Stepwise mutation of a minibinder against a DUF370 protein

The target was a DUF370 domain-containing protein from Mitsuokella.

Target sequence: MFLHLGSGVSVRTKDVIAIHDYTLFAAGDGIDYFGRLKEKKKIVDVTGGEDEPKSLVLTADLAYLSILSATTLANRTRLAWDKG

Starting binder sequence: SNMRLPFSYDKEEGELYLRIVLKNGLSENDDELIKQIDKIIKGLKSIPPSEKSRKLIKVLKEMKKALKKPGLSQKDRNKIKFKYVDKLVDVLQ

Co-folded model of the target and the binder:
Amino acid sequence: MFLHLGSGVSVRTKDVIAIHDYTLFAAGDGIDYFGRLKEKKKIVDVTGGEDEPKSLVLTADLAYLSILSATTLANRTRLAWDKG
Amino acid sequence: SNMRLPFSYDKEEGELYLRIVLKNGLSENDDELIKQIDKIIKGLKSIPPSEKSRKLIKVLKEMKKALKKPGLSQKDRNKIKFKYVDKLVDVLQ
């Protein structure tokens, strides 16, 4: 099972721990938290370079910056597993 | 229903997976987060108990309790999210 993050990049859904709205990192403790991610984990920019990220997808090893919103990524997982 | 909720349990491998969506600390976004937390706790209680599942339930209950304290600013609610994501990652690793 894979979650597509944009720019042809996918991650295994079992490896995703959290999906953050990028605005969480804009101020306060979010700035410090983002700095710690940079130091502890590789940040993988999958935005394509032109647009601001809308989400950060956290795995155990890496953090991915995506132009897809946290809501969009959550819905994509939800749509793939639609209720019967 | 077999919806891909904020958690899943792989019986064959005995593996537990957790996915949580975190947004800026607007009141309505935190109401949605609390609903996610409740769904995860309910799911964890429906599988065979393990040390990992017990730890996750404890962390999630503490997170919910912290988010429901009166008088929290948007900044305070965001701080709680960062604290408890770290605790969840620690349990899942």

All structures and binding changes were predicted by computer, and none was measured.

The first design changed binder Ile20 to Val in strand 2. The isoleucine had formed backbone hydrogen bonds with target Ile17 and Ile19 and rested against Ala18. As a result of the mutation, predicted affinity fell sharply, and the starting binder remained the parent sequence. No reliable complex emerged, so contacts could not explain why one methyl group mattered.

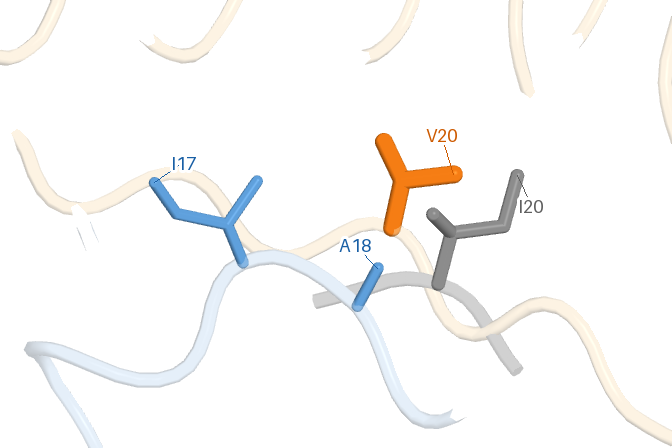
Binder Ile20 to Val beside target Ile17 and Ala18, with the old side chain gray, the new one orange and target residues blue. Here and below, any dashes link polar atoms that lie close in one sampled model; the text counts only contacts that most of the models share.

The next design combined binder Tyr17 to Ser, Leu18 to His and Arg19 to Ala in strand 2 with Lys79 to Tyr in helix 3. Tyr17 had touched target Lys14, Leu18 had grazed target Val16 and Ile17, Arg19 had met target Val16 and hydrogen-bonded to Thr77, and Lys79 had touched target Asp29. The set was annotated as affinity-reducing in the model and dropped. Ala19 met target Lys14 and Trp81, but the Thr77 bond and a backbone bond to target Ile19 disappeared, possibly loosening the strand pairing.

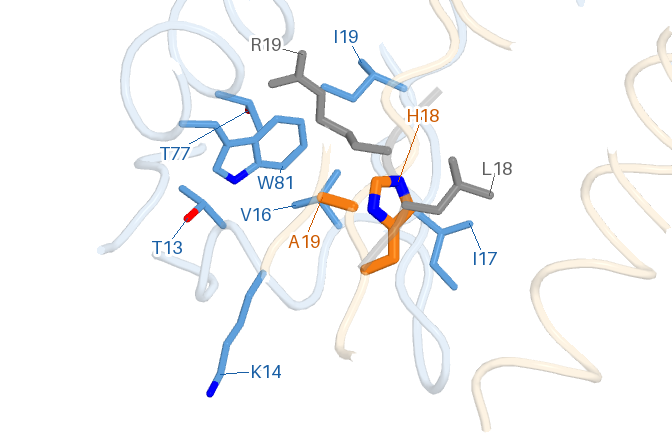
Binder Arg19 to Ala and Leu18 to His near target Lys14, Val16, Thr77 and Trp81.

Binder Gln93, the terminal residue, which had brushed target Ala60, was changed to Trp. The prediction read as a loss in affinity, and the parent sequence stood. Tryptophan lay more fully against target Ala60, so the contacts did not explain the loss.

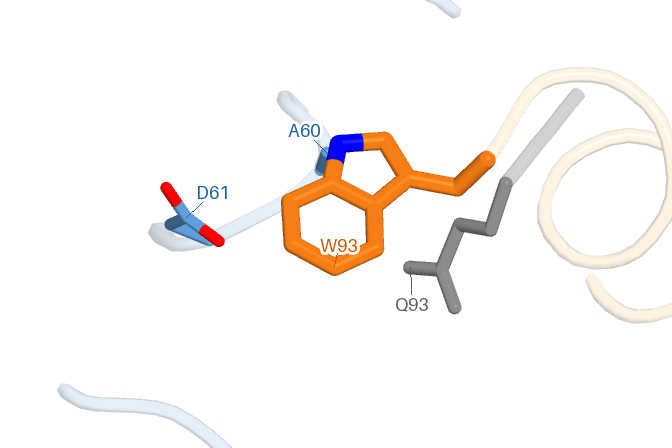
Binder Gln93 to Trp near target Ala60 and Asp61.

Binder Leu26, a loop residue without persistent target contact, was changed to Pro. The predicted binding outcome, relative to the parent sequence, was a gain, and the mutation was kept. Proline made no lasting contact either, but binder Asn24 now touched target Leu24, suggesting that a stiffer loop positioned its neighbors better.

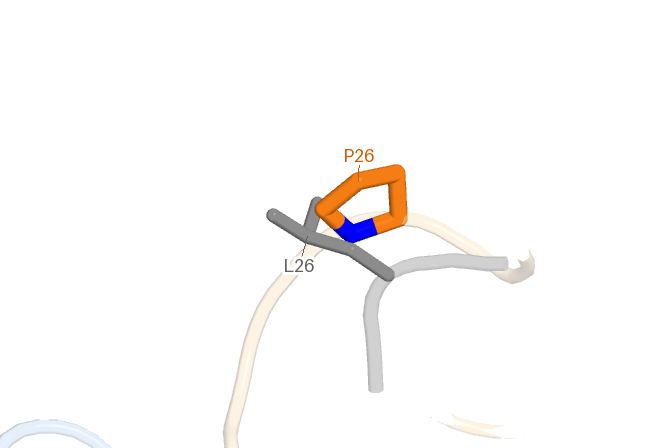
Binder Leu26 to Pro, with no target residue close enough to show.

Binder Ile20 to Ser, Leu22 to Met, Asn24 to Leu and Val89 to Thr came together. Ile20 and Leu22 had paired with the target backbone at Ile17, Ile19 and Asp21, Asn24 had hydrogen-bonded to target Thr23, and Val89 in helix 3 had touched target Ile17. The design produced far looser predicted binding and was discarded. It had no dependable placement, perhaps because it removed both hydrophobic bulk and a polar loop side chain.

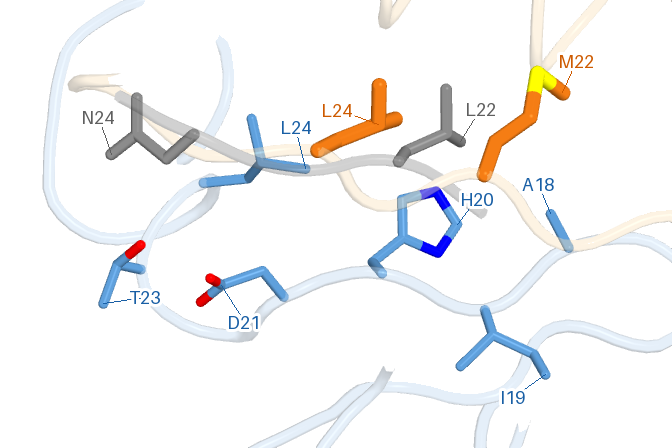
Binder Asn24 to Leu and Leu22 to Met, laid onto the parent pose near target His20, Asp21, Thr23 and Leu24.

Another design carried binder Leu5 to Phe, Leu18 to Phe, Asn24 to Asp and Asn78 to Ser. Leu5 in strand 1 had touched target Trp81, Leu18 had grazed target Val16 and Ile17, and both asparagines had met target Leu24, with Asn24 also bonding to target Thr23. Predicted binding suffered greatly, and none was kept. Phe5 reached target Arg78, but Asp24 lacked the Thr23 bonds and Ser78 only skimmed target Leu24. These losses may have contributed, although no mutation was isolated.

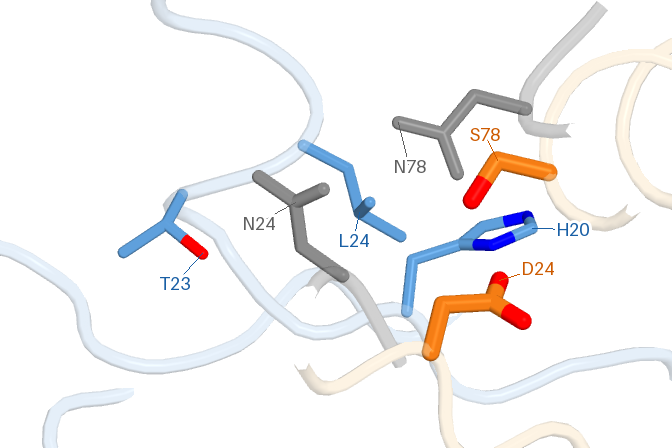
Binder Asn24 to Asp and Asn78 to Ser near target His20, Thr23 and Leu24.

Binder Ile20 to Val was then tried with Pro26 present, the isoleucine still lying along target Ile17, Ala18 and Ile19. As a result, predicted affinity increased, and Val20 joined the parent sequence. Valine preserved those contacts, while binder Arg19 gained a hydrogen bond to the backbone of target Ala74. The reversal from the first design suggested that the effect depended on the surrounding sequence.

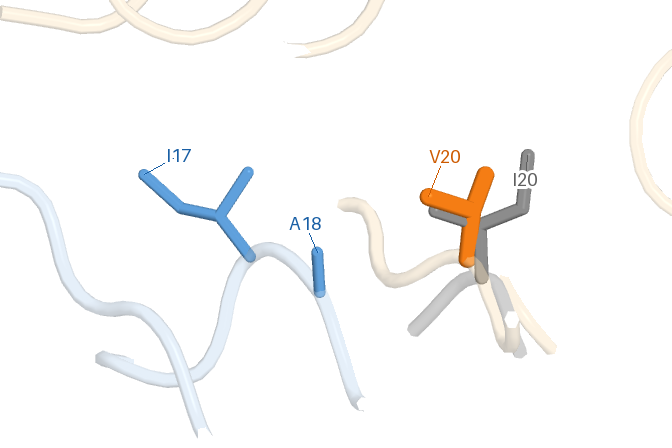
Binder Ile20 to Val beside target Ile17 and Ala18.

Binder Lys23 in strand 2, in glancing contact with target Asp21, Leu24 and Thr71, was changed to Phe. The computed annotation was strongly affinity-reducing, so lysine stayed. The ring settled against target Ala70, the binder shifted, and binder Arg19 and Val20 lost contacts with target Val16, Ala74 and Ala18. Accommodating the ring probably displaced the strand.

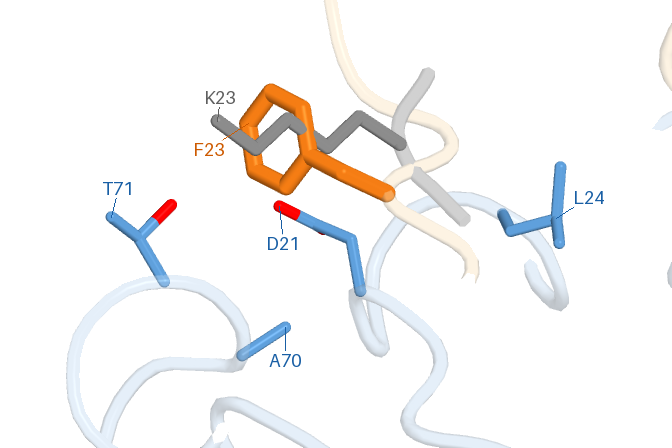
Binder Lys23 to Phe among target Asp21, Leu24, Ala70 and Thr71.

Binder Asn24, which had hydrogen-bonded to the backbone and side chain of target Thr23, was changed to Gln. The model pointed to a large loss in affinity, and the mutation was dropped. Glutamine retained only the contact with target Leu24, suggesting that the longer amide fitted Thr23 poorly in this pose.

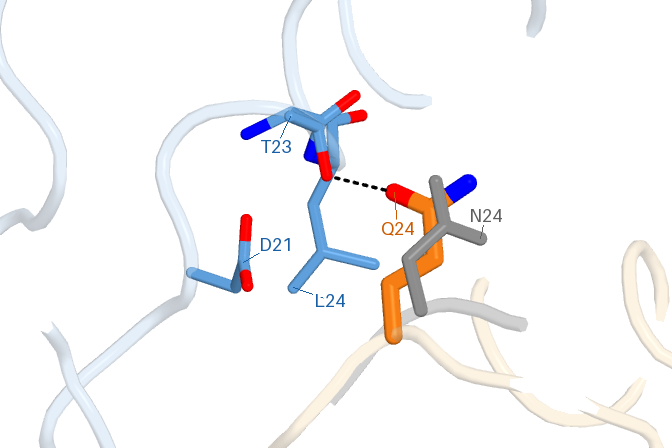
Binder Asn24 to Gln near target Asp21, Thr23 and Leu24.

Binder Gln93, still brushing target Ala60, was changed to Asn. Against the parent sequence, the predicted outcome was a wash, and glutamine remained. Asparagine made the same faint contact, as might be expected for a similar side chain at the periphery.

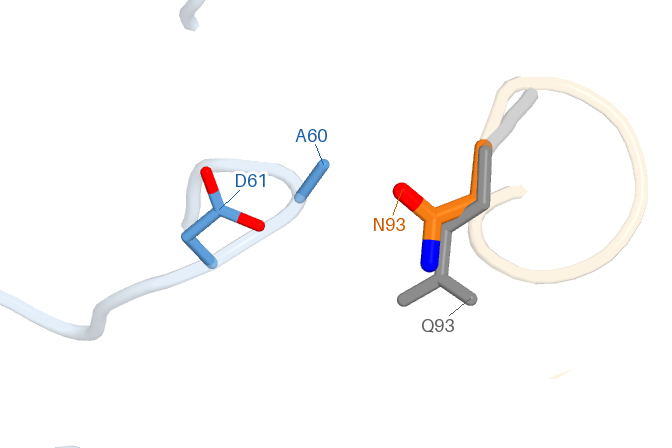
Binder Gln93 to Asn near target Ala60 and Asp61.

Binder Tyr17 to Gln, Asn24 to Met, Lys75 to Thr and Phe82 to Gln were combined. Tyr17 had touched target Lys14, Asn24 had bonded to target Thr23, and Lys75 had lacked a stable partner. Phe82 in helix 3 had nestled among target Leu24, Phe25, Asp29, Gly30 and Tyr33. The combination gave much looser modelled binding and was set aside. No credible complex formed, plausibly reflecting the loss of both aromatic packing and loop hydrogen bonds.

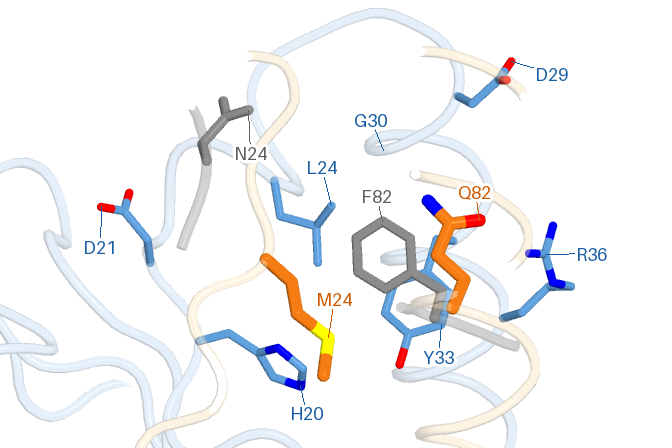
Binder Phe82 to Gln and Asn24 to Met with target Leu24, Asp29, Gly30 and Tyr33.

Binder Leu92 in helix 3, which had leaned on target Ile17, was changed to Ala. Here predicted binding suffered badly, and leucine was retained. Alanine still reached Ile17 but probably buried less of that hydrophobic side chain.

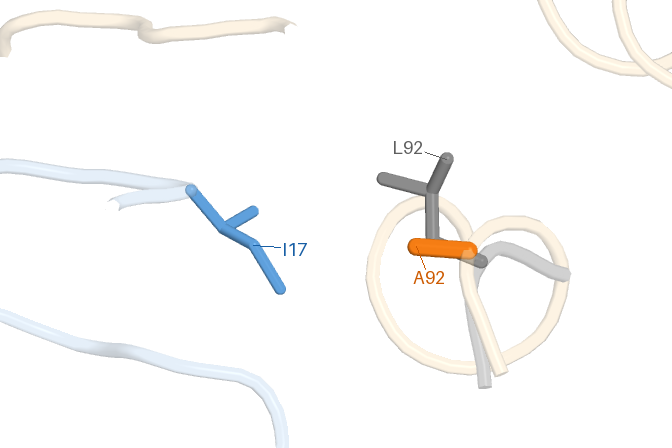
Binder Leu92 to Ala beside target Ile17.

The next design comprised binder Pro6 to Thr, Asn24 to Asp, Val85 to Ala and Val89 to Ile. Pro6 had lacked lasting contacts, Asn24 had engaged target Thr23 and Leu24, and the valines had touched target Ala18 and Ile17, respectively. Predicted affinity rose as a result, and all four were carried forward. In a shifted pose, Thr6 grazed target Trp81 and Asp82, while Asp24 bonded to target Thr23 and, through its backbone, target Asp21. Ala85 met target Tyr33, and Ile89 reached target Ala18, Lys40 and Leu58. Redistributing bulk along helix 3 may have improved the fit, but no single mutation could be credited.

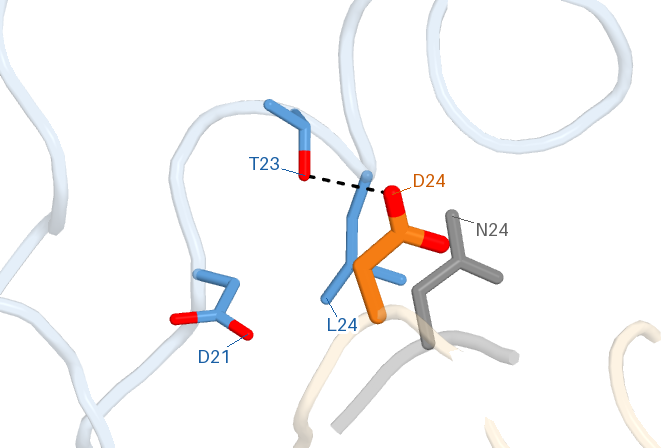
Binder Asn24 to Asp near target Asp21, Thr23 and Leu24.

Binder Arg19 to Val, Lys23 to Gly, Asp24 to Asn and Ile89 to Val followed. Arg19 had hydrogen-bonded to target Thr13, Val16 and Thr77, Lys23 had touched target Thr71, and the others had made the contacts just described. The set was annotated as affinity-neutral in the prediction and not adopted. Val19 lay against target Val16, Ala18, Ile19 and Trp81, and this hydrophobic packing may have offset the lost bonds. Asn24 still bonded to target Thr23.

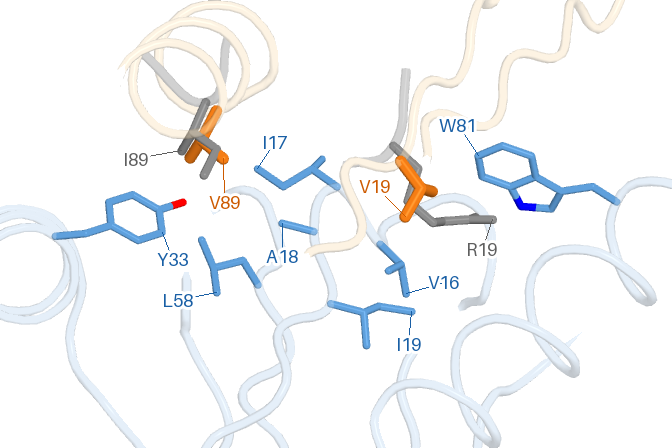
Binder Arg19 to Val and Ile89 to Val near target Val16, Ala18, Ile19, Leu58 and Trp81.

Binder Tyr17 to Ser, Arg19 to Lys, Val21 to Tyr and Phe82 to Met were tested together. Alongside the Arg19 bonds, Tyr17 had touched target Lys14 and Trp81, Val21 target Ile19 and Ala74, and Phe82 target Leu24, Asp29, Gly30 and Tyr33. The prediction read as no real difference, leaving the parent sequence in place. Ser17 lost contact and Lys19 bonded only to target Thr13. Perhaps in compensation, Tyr21 reached target Leu79 and Trp81 and bonded to Thr77, while Met82 kept phenylalanine's partners.

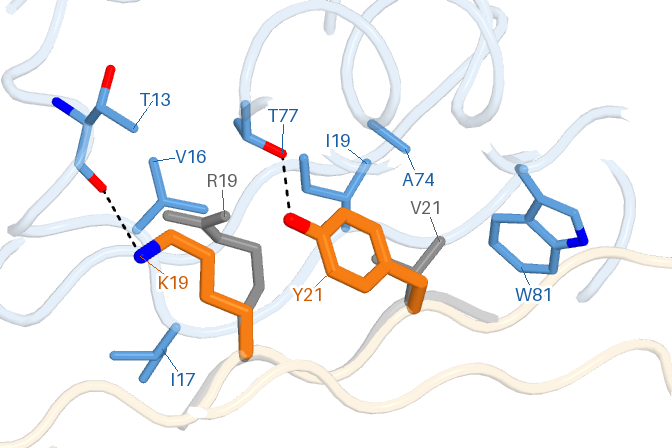
Binder Arg19 to Lys and Val21 to Tyr near target Thr13, Val16, Ile19, Thr77 and Trp81.

Binder Leu22, which had paired with target Ile19 and Asp21 and touched His20 and Leu24, was changed to Gln. The modelled binding outcome was essentially even, and leucine stayed. Glutamine preserved these contacts and added a hydrogen bond to target His20, possibly balanced by loss of the bond between binder Arg19 and target Thr77.

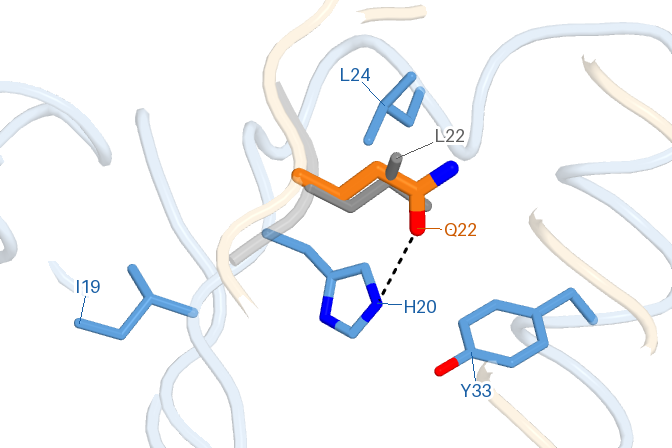
Binder Leu22 to Gln near target Ile19, His20, Leu24 and Tyr33.

Binder Asp24, which had engaged target Asp21, Thr23 and Leu24, was changed to Gln. This produced predicted binding equivalent to that of the parent sequence and was not kept. Unlike the earlier glutamine here, this one hydrogen-bonded to target Thr23, suggesting that the shifted pose accommodated its length.

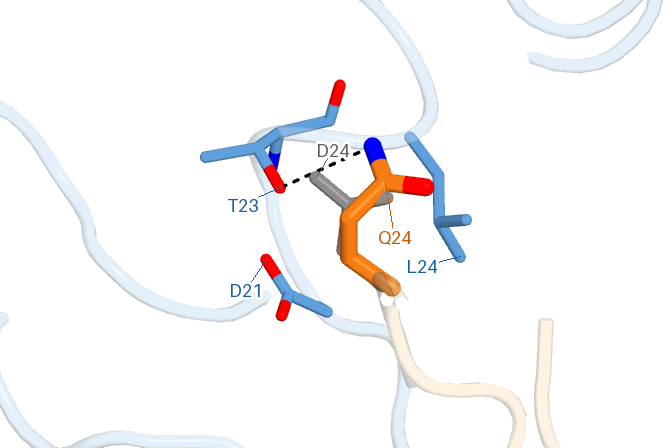
Binder Asp24 to Gln near target Asp21, Thr23 and Leu24.

The best design overall carried Pro6 to Thr, Ile20 to Val, Asn24 to Asp, Leu26 to Pro, Val85 to Ala and Val89 to Ile, and was predicted to bind far better than the starting binder.

Final binder sequence: SNMRLTFSYDKEEGELYLRVVLKDGPSENDDELIKQIDKIIKGLKSIPPSEKSRKLIKVLKEMKKALKKPGLSQKDRNKIKFKYADKLIDVLQ

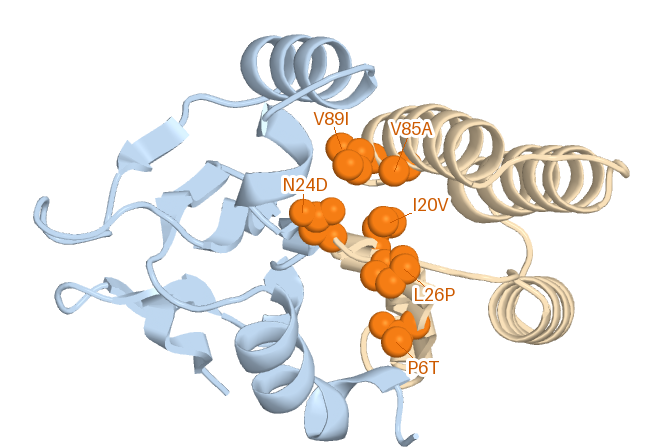
The final complex, with the target pale blue, the binder pale orange and the mutated side chains as orange spheres.

The predictions favored a binder whose residues 20 and 22 paired through their backbones with target Ile17, Ile19 and Asp21. Valine suited binder position 20 once Pro26 was present, and position 22 accepted leucine or glutamine. Position 24 called for a polar side chain able to hydrogen-bond to target Thr23, with the choice depending on context. Binder Arg19 supplied further hydrogen bonds, although valine or lysine was tolerated alongside other mutations.

Along binder helix 3, the predictions favored a large nonpolar residue at 82 against target Leu24 and Tyr33, Ala85 and Ile89 as part of a combination, and leucine at 92 against target Ile17. Binder Asp86 and Asp90 formed modelled salt bridges with target Lys40 but were never varied. The predictions disfavored phenylalanine at binder position 23, tryptophan at 93, alanine at 92, and changes that disrupted the strand pairing or the hydrogen bonding to target Thr23.